# Antibody variants against a MoaD/ThiS family protein

The target was a MoaD/ThiS family protein from the Terrabacteria group: MVDVKLRGIAEGRLGTGSMCYDLANGNTVADVVKHVALQDEGLTRTLIDESRQKPRRLCRIMINGKLVSMEDEVHDEDSVIFGTVVTCDG

The starting antibody Fv, numbered sequentially along each chain, was: VH: EVQLVQSGAEVKKPGASVKVSCKASGYTFSYHPIHWVRQAPGQGLEWIGGIHSLLGITKYRRKFQGRVTMTADTSTSTVYMELSSLRSEDTAVYYCTRGPGTGYHRDDDYWGQGTLVTVSS VL: DVQVTQSPSSLSASVGDRVTITCRSSQSLSYSDHVNMLSWYLHKPGKAPQLLIYGASRRYSGVPDRFSGSGSGTDFTLTISSLQPEDFATYYCLQHLNYPYTFGQGTKVEIK

In silico complex, binder last:
């Protein structure tokens, strides 16, 4: 189990600053993003590129204080922060 | 209005396969999972698995792994559950459902009407 | 896999009785400090299950006030404060925090 800190629109929509994630569901950063998106239809619309069926590049994930990419792995004991999506006009 | 409409009852022999459909309407189909739950006579409810087509999530209870396949056709808003190598113990009413909700603030209690699958020799 | 165990398996009660059903999970169902991914369902023969309680303690729309849920972590309770004739049914808890989702074995509430 990994503790995922939630910030920005994820925190706002889910009403919590953290959630648990089981790595048995997938151990990539993209898998974490999909799990967060799974919790709320609005987050799915915001975080997932429907045409590619993949997380949008605007998703910001930090592991142990470092910004990571969607293909990077998450391990037990990692400090994971699901970060702020950069707001674009419109 | 959210609706889930399932295909009709089926009678099968042991060793055969069954494919049950669940047609969804009244919402954006690909943005919500569909789960399958069954109840055999005299038994409790049993989660079989679920599919979320947009997120690419398909999960099965381990006892069904290798015998069950769930697929979705976004163009018809229909989920299919195929169960192979049927046994008499697979006799049950099979339900599709959009719930339980995946967000802690959401209400979601939409179920199909159920499909009776009878496996007998 | 997360196991959930209900108690009792069955009970007999009269209209007006207070009924308490428990559900114990082998793992914490806490999604956050105040959100637990445990739901309670009512099931009658020939009908689809009906949601009563979600998030361990939140009453689903249209569910009467006599139904309440409580608990957190691993121990949860469904309470019916004054049993009505339509409440004779089988009750299930469901954990939906982790795959595979798992139901309790059910509690049959029968007329005395």
């Amino acid at each position: 189990m990994v503790d995922v800190k939630l910030r920005g629109i994820a925190e706002g929509r889910l009403g919590t600053g953290s959630m648990c994630y089981d790595l048995a569901n997938g151990n990539t950063v993209a898998d974490v993003v999909k799990h967060v998106a799974l919790q709320d239809e609005g987050l799915t619309r915001t975080l997932i590129d429907e045409s590619r069926q993949k997380p949008r590049r605007l998703c910001r994930i930090m592991i142990n204080g470092k910004l990571v990419s969607m293909e990077d792995e998450v391990h037990d004991e990692d400090s994971v922060i699901f970060g702020t999506v950069v707001t674009c006009d419109g | 209005e959210v609706q889930l409409v399932q295909s009709g009852a089926e009678v099968k022999k042991p060793g055969a396969s069954v494919k049950v459909s669940c047609k969804a309407s009244g919402y954006t189909f690909s943005y919500h999972p569909i789960h399958w739950v069954r109840q055999a006579p005299g038994q409790g409810l049993e989660w079989i698995g679920g599919i979320h087509s947009l997120l690419g999530i398909t999960k099965y209870r381990r006892k069904f792994q290798g015998r069950v396949t769930m697929t979705a056709d976004t163009s018809t808003s229909t989920v299919y559950m195929e169960l192979s190598s049927l046994r008499s113990e697979d006799t049950a009413v099979y339900y599709c459902t959009r719930g339980p909700g995946t967000g802690y603030h959401r209400d979601d209690d939409y179920w199909g009407q159920g499909t009776l699958v009878t496996v007998s020799s | 896999d997360v196991q959930v165990t209900q108690s009792p398996s069955s009970l007999s009660a009269s209209v007006g009785d207070r009924v308490t059903i428990t559900c114990r999970s082998s793992q914490s169902l806490s999604y956050s400090d105040h959100v637990n991914m445990l739901s309670w369902y009512l099931h009658k023969p020939g009908k689809a299950p009906q949601l009563l309680i979600y998030g361990a303690s939140r009453r689903y729309s249209g569910v009467p006030d006599r139904f309440s849920g409580s608990g957190s972590g691993t121990d949860f309770t469904l309470t019916i404060s004054s049993l009505q004739p339509e409440d004779f049914a089988t009750y299930y808890c469901l954990q939906h925090l982790n795959y595979p989702y798992t139901f309790g074995q059910g509690t049959k509430v029968e007329i005395k």

All structures and binding effects described here are computed estimates, plausible but never measured.

## Step 1: Heavy-chain positions 102 and 106

Two replacements were made in heavy-chain CDR-H3: T to P at position 102 and R to D at position 106. T102 had rested against target Q39, while R106 grazed target D40 and E41.

Predicted binding was weaker, so the starting design remained the parent sequence. The variant could not be placed reliably on the target. Proline may have distorted the loop, or aspartate may have been repelled by the two acidic residues.

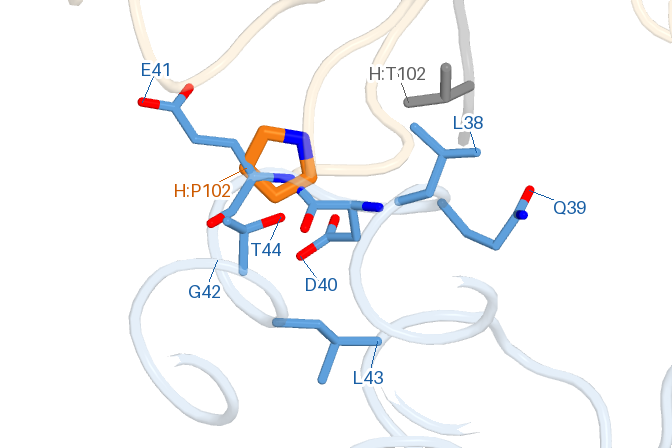
Heavy-chain T to P at position 102, overlaid on the parent pose near target Q39, D40 and E41, with the old side chain gray, the new one orange and target residues blue. These views use one predicted model apiece and draw its polar contacts as dashes; a bond that most other predictions lack is treated as absent in the text.

## Step 2: Heavy-chain position 103

The replacement G to L at heavy-chain position 103 added a side chain where CDR-H3 had no consistent target contact.

Computed binding hardly moved, and the parent sequence was kept. The leucine lay against target Q39, but a hydrocarbon beside this polar residue apparently offered little.

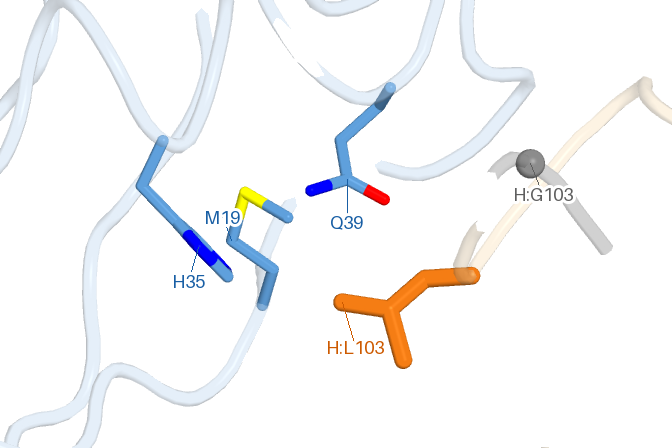
Heavy-chain G to L at position 103, with the parent overlaid on the new pose near target M19, H35 and Q39.

## Step 3: Heavy-chain position 55 and light-chain position 30

This step paired L to R at heavy-chain position 55 with S to D at light-chain position 30. In CDR-H2, L55 had nestled among target A37, L38 and I48; in CDR-L1, S30 had brushed target C20.

The modelled interaction got weaker, and both replacements were dropped. No dependable complex emerged. Putting a charge into a hydrophobic patch was a likely cost, although the aspartate could have contributed.

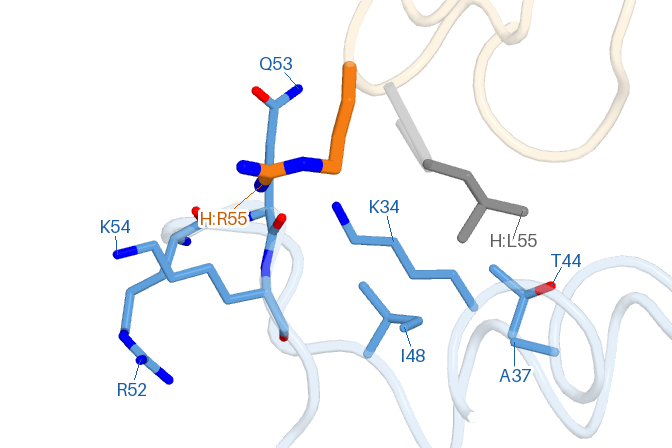
Heavy-chain L to R at position 55, overlaid on the parent pose near target K34, A37 and I48.

## Step 4: Heavy-chain position 59

In CDR-H2, the replacement was K to Y at heavy-chain position 59. The lysine had only just reached target A24 and N25.

Computed binding went down, so lysine stayed. The variant's placement was uncertain, and such faint contacts did not explain the loss. Lysine's charge or flexibility may have mattered.

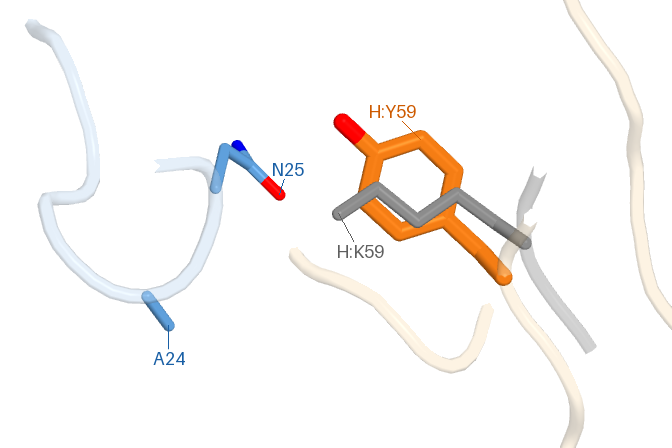
Heavy-chain K to Y at position 59, beside target A24 and N25.

## Step 5: Heavy-chain position 30

The replacement S to G at heavy-chain position 30 removed a CDR-H1 side chain that had lightly touched target E50.

Predicted binding was about the same, and the parent sequence stood. Glycine made no lasting contact, suggesting that the serine's touch had been worth little.

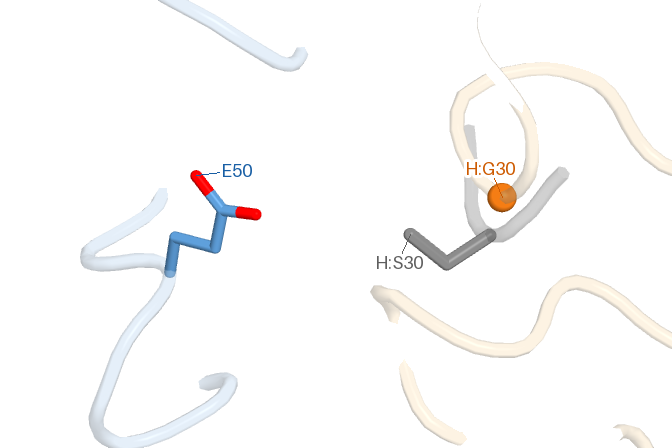
Heavy-chain S to G at position 30, beside target E50.

## Step 6: Heavy-chain position 56

Next came G to D at heavy-chain position 56, where the CDR-H2 glycine had no regular partner on the target.

Computed binding went up, and this variant became the parent sequence. D56 made glancing contact with target K34. Opposite charges attract without tight packing, which may explain the gain, though replacing glycine could also have steadied the loop.

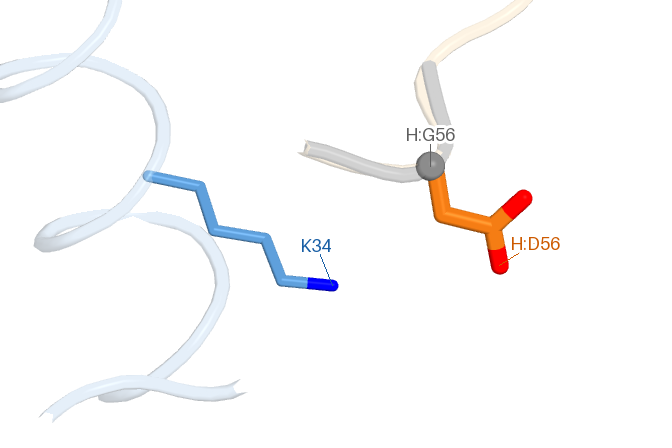
Heavy-chain G to D at position 56, beside target K34.

## Step 7: Heavy-chain position 59 and light-chain position 33

Here K to L at heavy-chain position 59 accompanied D to Q at light-chain position 33. K59 had skimmed target A24 and N25, whereas D33 in CDR-L1 had no persistent contact.

The pair gave weaker predicted binding and was discarded. No trustworthy binding arrangement was found. As in step 4, losing the lysine coincided with a decline, hinting that its charge was useful, but the light-chain replacement could also have been responsible.

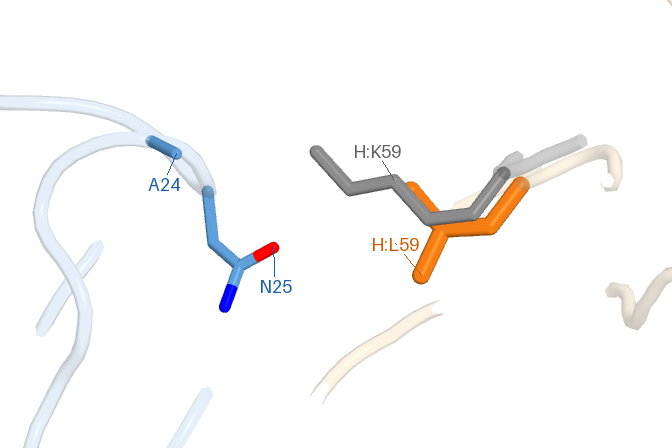
Heavy-chain K to L at position 59, beside target A24 and N25.

## Step 8: Heavy-chain position 52 and light-chain position 31

The replacements were H to F at heavy-chain position 52 and Y to F at light-chain position 31. H52 in CDR-H2 had leaned on target L38, and Y31 in CDR-L1 on target M19.

The modelled interaction got much weaker, and neither was retained. The complex was too uncertain to assign contacts. Both replacements preserved a ring while removing polar atoms, which may have supported the shape or solvation of either loop.

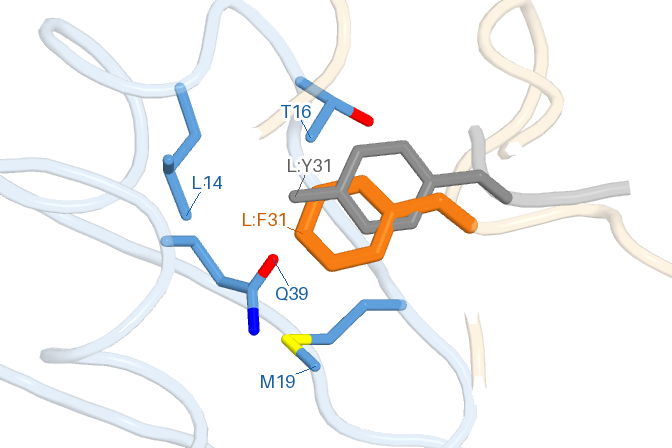
Light-chain Y to F at position 31, near target L14, T16, M19 and Q39.

## Step 9: Heavy-chain positions 101 and 105

Heavy-chain CDR-H3 received G to L at position 101 and H to P at position 105. G101 had no stable contact, but H105 had hydrogen-bonded to the backbone of target R13 and to target D40, against which it also lay.

Computed binding was essentially unchanged, so the parent sequence carried on. Neither new residue engaged the target steadily. However, heavy-chain Y104 and R106 gained hydrogen bonds to the backbones of target L14 and Q39, respectively, perhaps offsetting the loss.

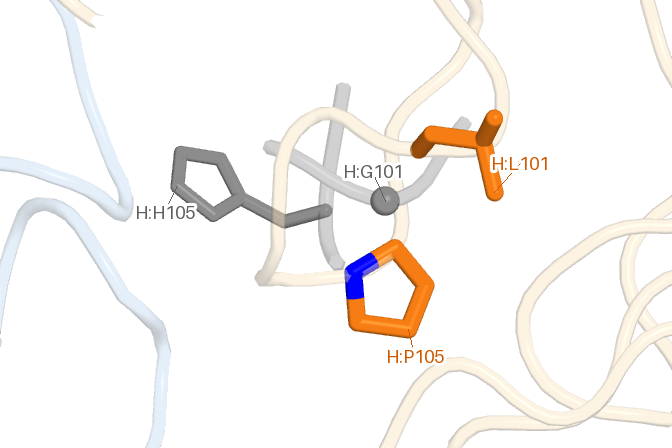
Heavy-chain G to L at position 101 and H to P at position 105, with the parent overlaid on the new pose and no target residue near enough to draw.

## Step 10: Heavy-chain positions 28 and 57

This heavy-chain variant combined T to P at position 28 with I to V at position 57. T28 in CDR-H1 had hydrogen-bonded to target R45, and I57 in CDR-H2 had grazed target L38.

Predicted binding was weaker, and the pair was set aside. The variant had no well-defined position on the target. Proline lacks threonine's hydroxyl and restricts the backbone, either of which might have hurt, as might valine's shorter reach.

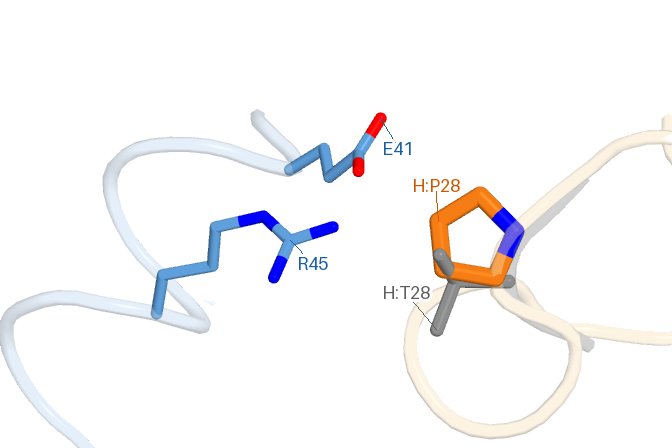
Heavy-chain T to P at position 28, near target E41 and R45.

## Step 11: Light-chain positions 31 and 98

The light-chain replacements were Y to L at position 31 and N to S at position 98. Y31 had rested on target M19, while N98 in CDR-L3 had marginal contact with target M1 and D22.

Computed binding went up sharply, making this the parent sequence. L31 fitted against target M19 and Q39, and its backbone hydrogen-bonded to that of target C20, a strand residue. S98 lay against target D22 and hydrogen-bonded to it. The backbones of light-chain L97 and Y99 gained hydrogen bonds to target N25, although some contacts disappeared, including the bond from heavy-chain T28 to target R45. Smaller side chains plausibly let the light-chain backbone approach more closely, but neither replacement was tested alone.

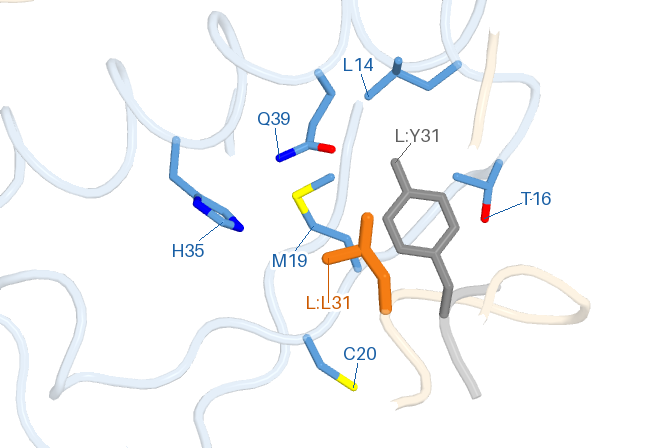
Light-chain Y to L at position 31, near target M19, C20 and Q39.

## Step 12: Heavy-chain position 32

In CDR-H1, the replacement was H to N at heavy-chain position 32. The histidine had only brushed target E41 in the parent sequence.

Predicted binding was far weaker, and histidine was kept. N32 sat against target E41 and hydrogen-bonded to it, and other heavy-chain contacts appeared. Yet heavy-chain T102 lost its hold on target Q39, and heavy-chain I57 left target K34. A local gain may therefore have shifted the antibody away from more valuable contacts.

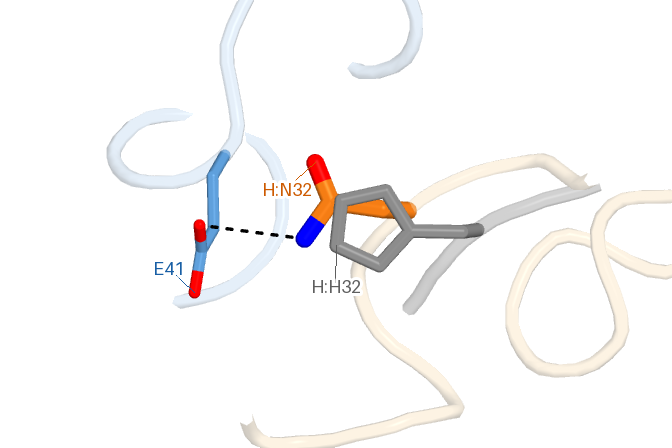
Heavy-chain H to N at position 32, beside target E41.

## Step 13: Light-chain positions 31 and 97

This light-chain variant carried L to D at position 31 and L to M at position 97. L31 had contacted target M19 and Q39 and paired with the backbone of target C20. The L97 backbone had hydrogen-bonded to target N25.

Computed binding went down steeply, leaving the parent sequence in place. No reliable complex was obtained. Burying aspartate against the target's nonpolar M19 seemed the likelier problem, although this step could not separate the replacements.

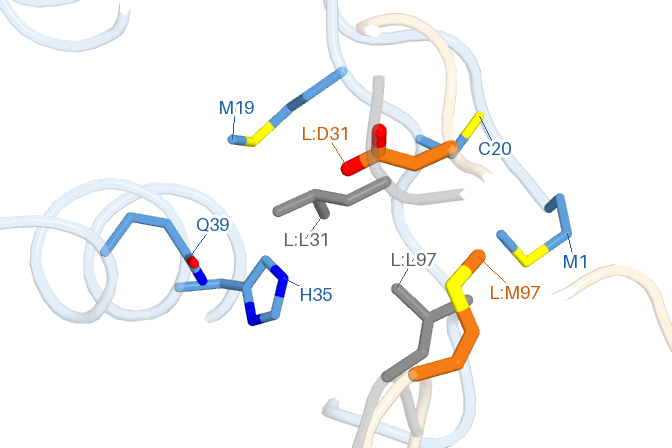
Light-chain L to D at position 31 and L to M at position 97, overlaid on the parent pose near target M1, M19, C20 and Q39.

## Step 14: Heavy-chain position 102 and light-chain position 99

The replacement T to E at heavy-chain position 102 came with Y to I at light-chain position 99. T102 had pressed against target Q39 and hydrogen-bonded to its backbone. Y99 had lain against target N25, bonding to it through its own backbone.

The modelled interaction got far weaker, and neither replacement was carried forward. E102 met target L38 and used its own backbone to bond to target Q39, while I99 scarcely reached target A24 and N25. Light-chain L97 lost its bond to target N25. New hydrogen bonds from heavy-chain L54 and K59 apparently could not make up for a poorer fit at one or both sites.

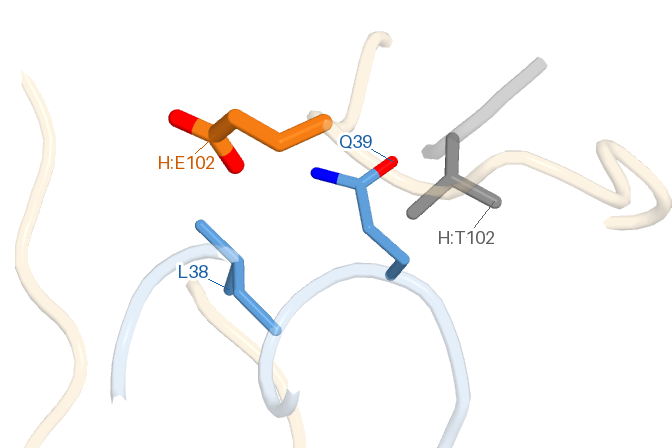
Heavy-chain T to E at position 102, beside target L38 and Q39.

## Step 15: Light-chain positions 30 and 97

The light-chain replacements were S to R at position 30 and L to M at position 97. S30 had lightly touched target C20, and the L97 backbone had bonded to target N25.

Predicted binding was stronger, and both were adopted. R30 still only grazed target C20, whereas M97 kept the backbone bond and settled against target M1 and C20. Flexible methionine may have suited these sulfur-containing neighbours, though arginine could also have helped. The result pointed further toward aspartate as the problem in step 13.

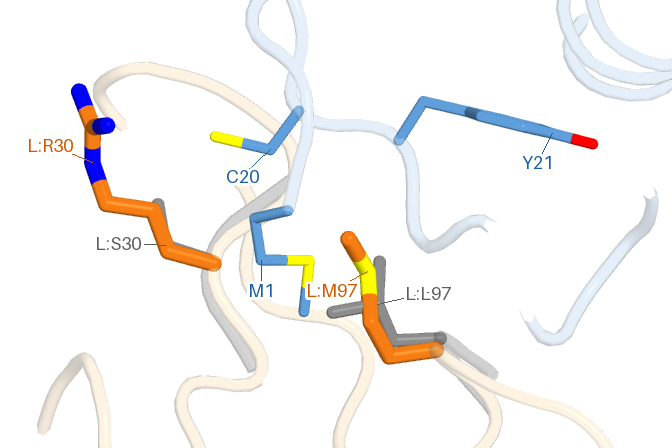
Light-chain S to R at position 30 and L to M at position 97, near target M1, C20 and Y21.

## The resulting design

The step 15 variant was the best overall, with far stronger predicted binding than the start. It carried heavy-chain D56 and light-chain R30, L31, M97 and S98.

Its sequence was: VH: EVQLVQSGAEVKKPGASVKVSCKASGYTFSYHPIHWVRQAPGQGLEWIGGIHSLLDITKYRRKFQGRVTMTADTSTSTVYMELSSLRSEDTAVYYCTRGPGTGYHRDDDYWGQGTLVTVSS VL: DVQVTQSPSSLSASVGDRVTITCRSSQSLRLSDHVNMLSWYLHKPGKAPQLLIYGASRRYSGVPDRFSGSGSGTDFTLTISSLQPEDFATYYCLQHMSYPYTFGQGTKVEIK

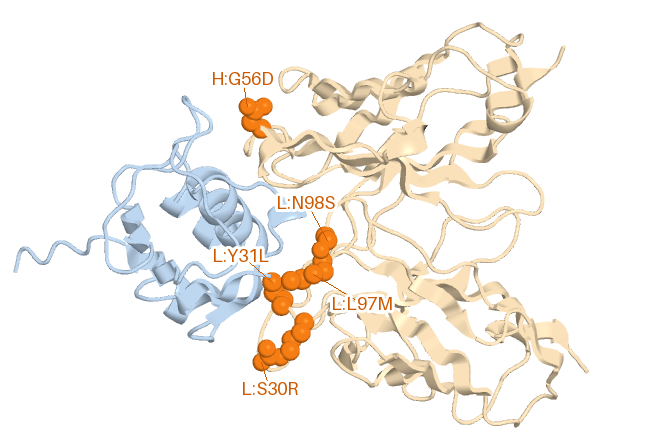
The final complex, with the target pale blue, the antibody pale orange and side chains differing from the start as orange spheres.

## What this target wants from a binder

On the light-chain side, the predictions favored backbone hydrogen bonds to target C20 and N25, surrounded by closely fitting side chains: leucine at 31 against target M19, methionine at 97 against target M1 and C20, a small hydroxyl at 98 for target D22, and tyrosine at 99 against target N25. These preferences came from paired replacements, so individual contributions remained uncertain.

On the heavy-chain side, they favored hydrophobic L54 and L55 around target I48, an acidic residue at 56 near target K34 and Q53, and compact, polar threonine at 102 against target Q39. Heavy-chain Y31 covered target E41, T44 and R45, and heavy-chain Y104 met target L14 and Q39, though neither tyrosine was varied.

The predictions argued against the replacements tried at heavy-chain H32 and K59, despite those residues' light contacts. Less directly, they discouraged charge at heavy-chain 55 or light-chain 31, proline at heavy-chain 28 or 102, and phenylalanine at heavy-chain 52 and light-chain 31 together. An added contact did not by itself ensure stronger predicted binding, particularly when others were lost elsewhere.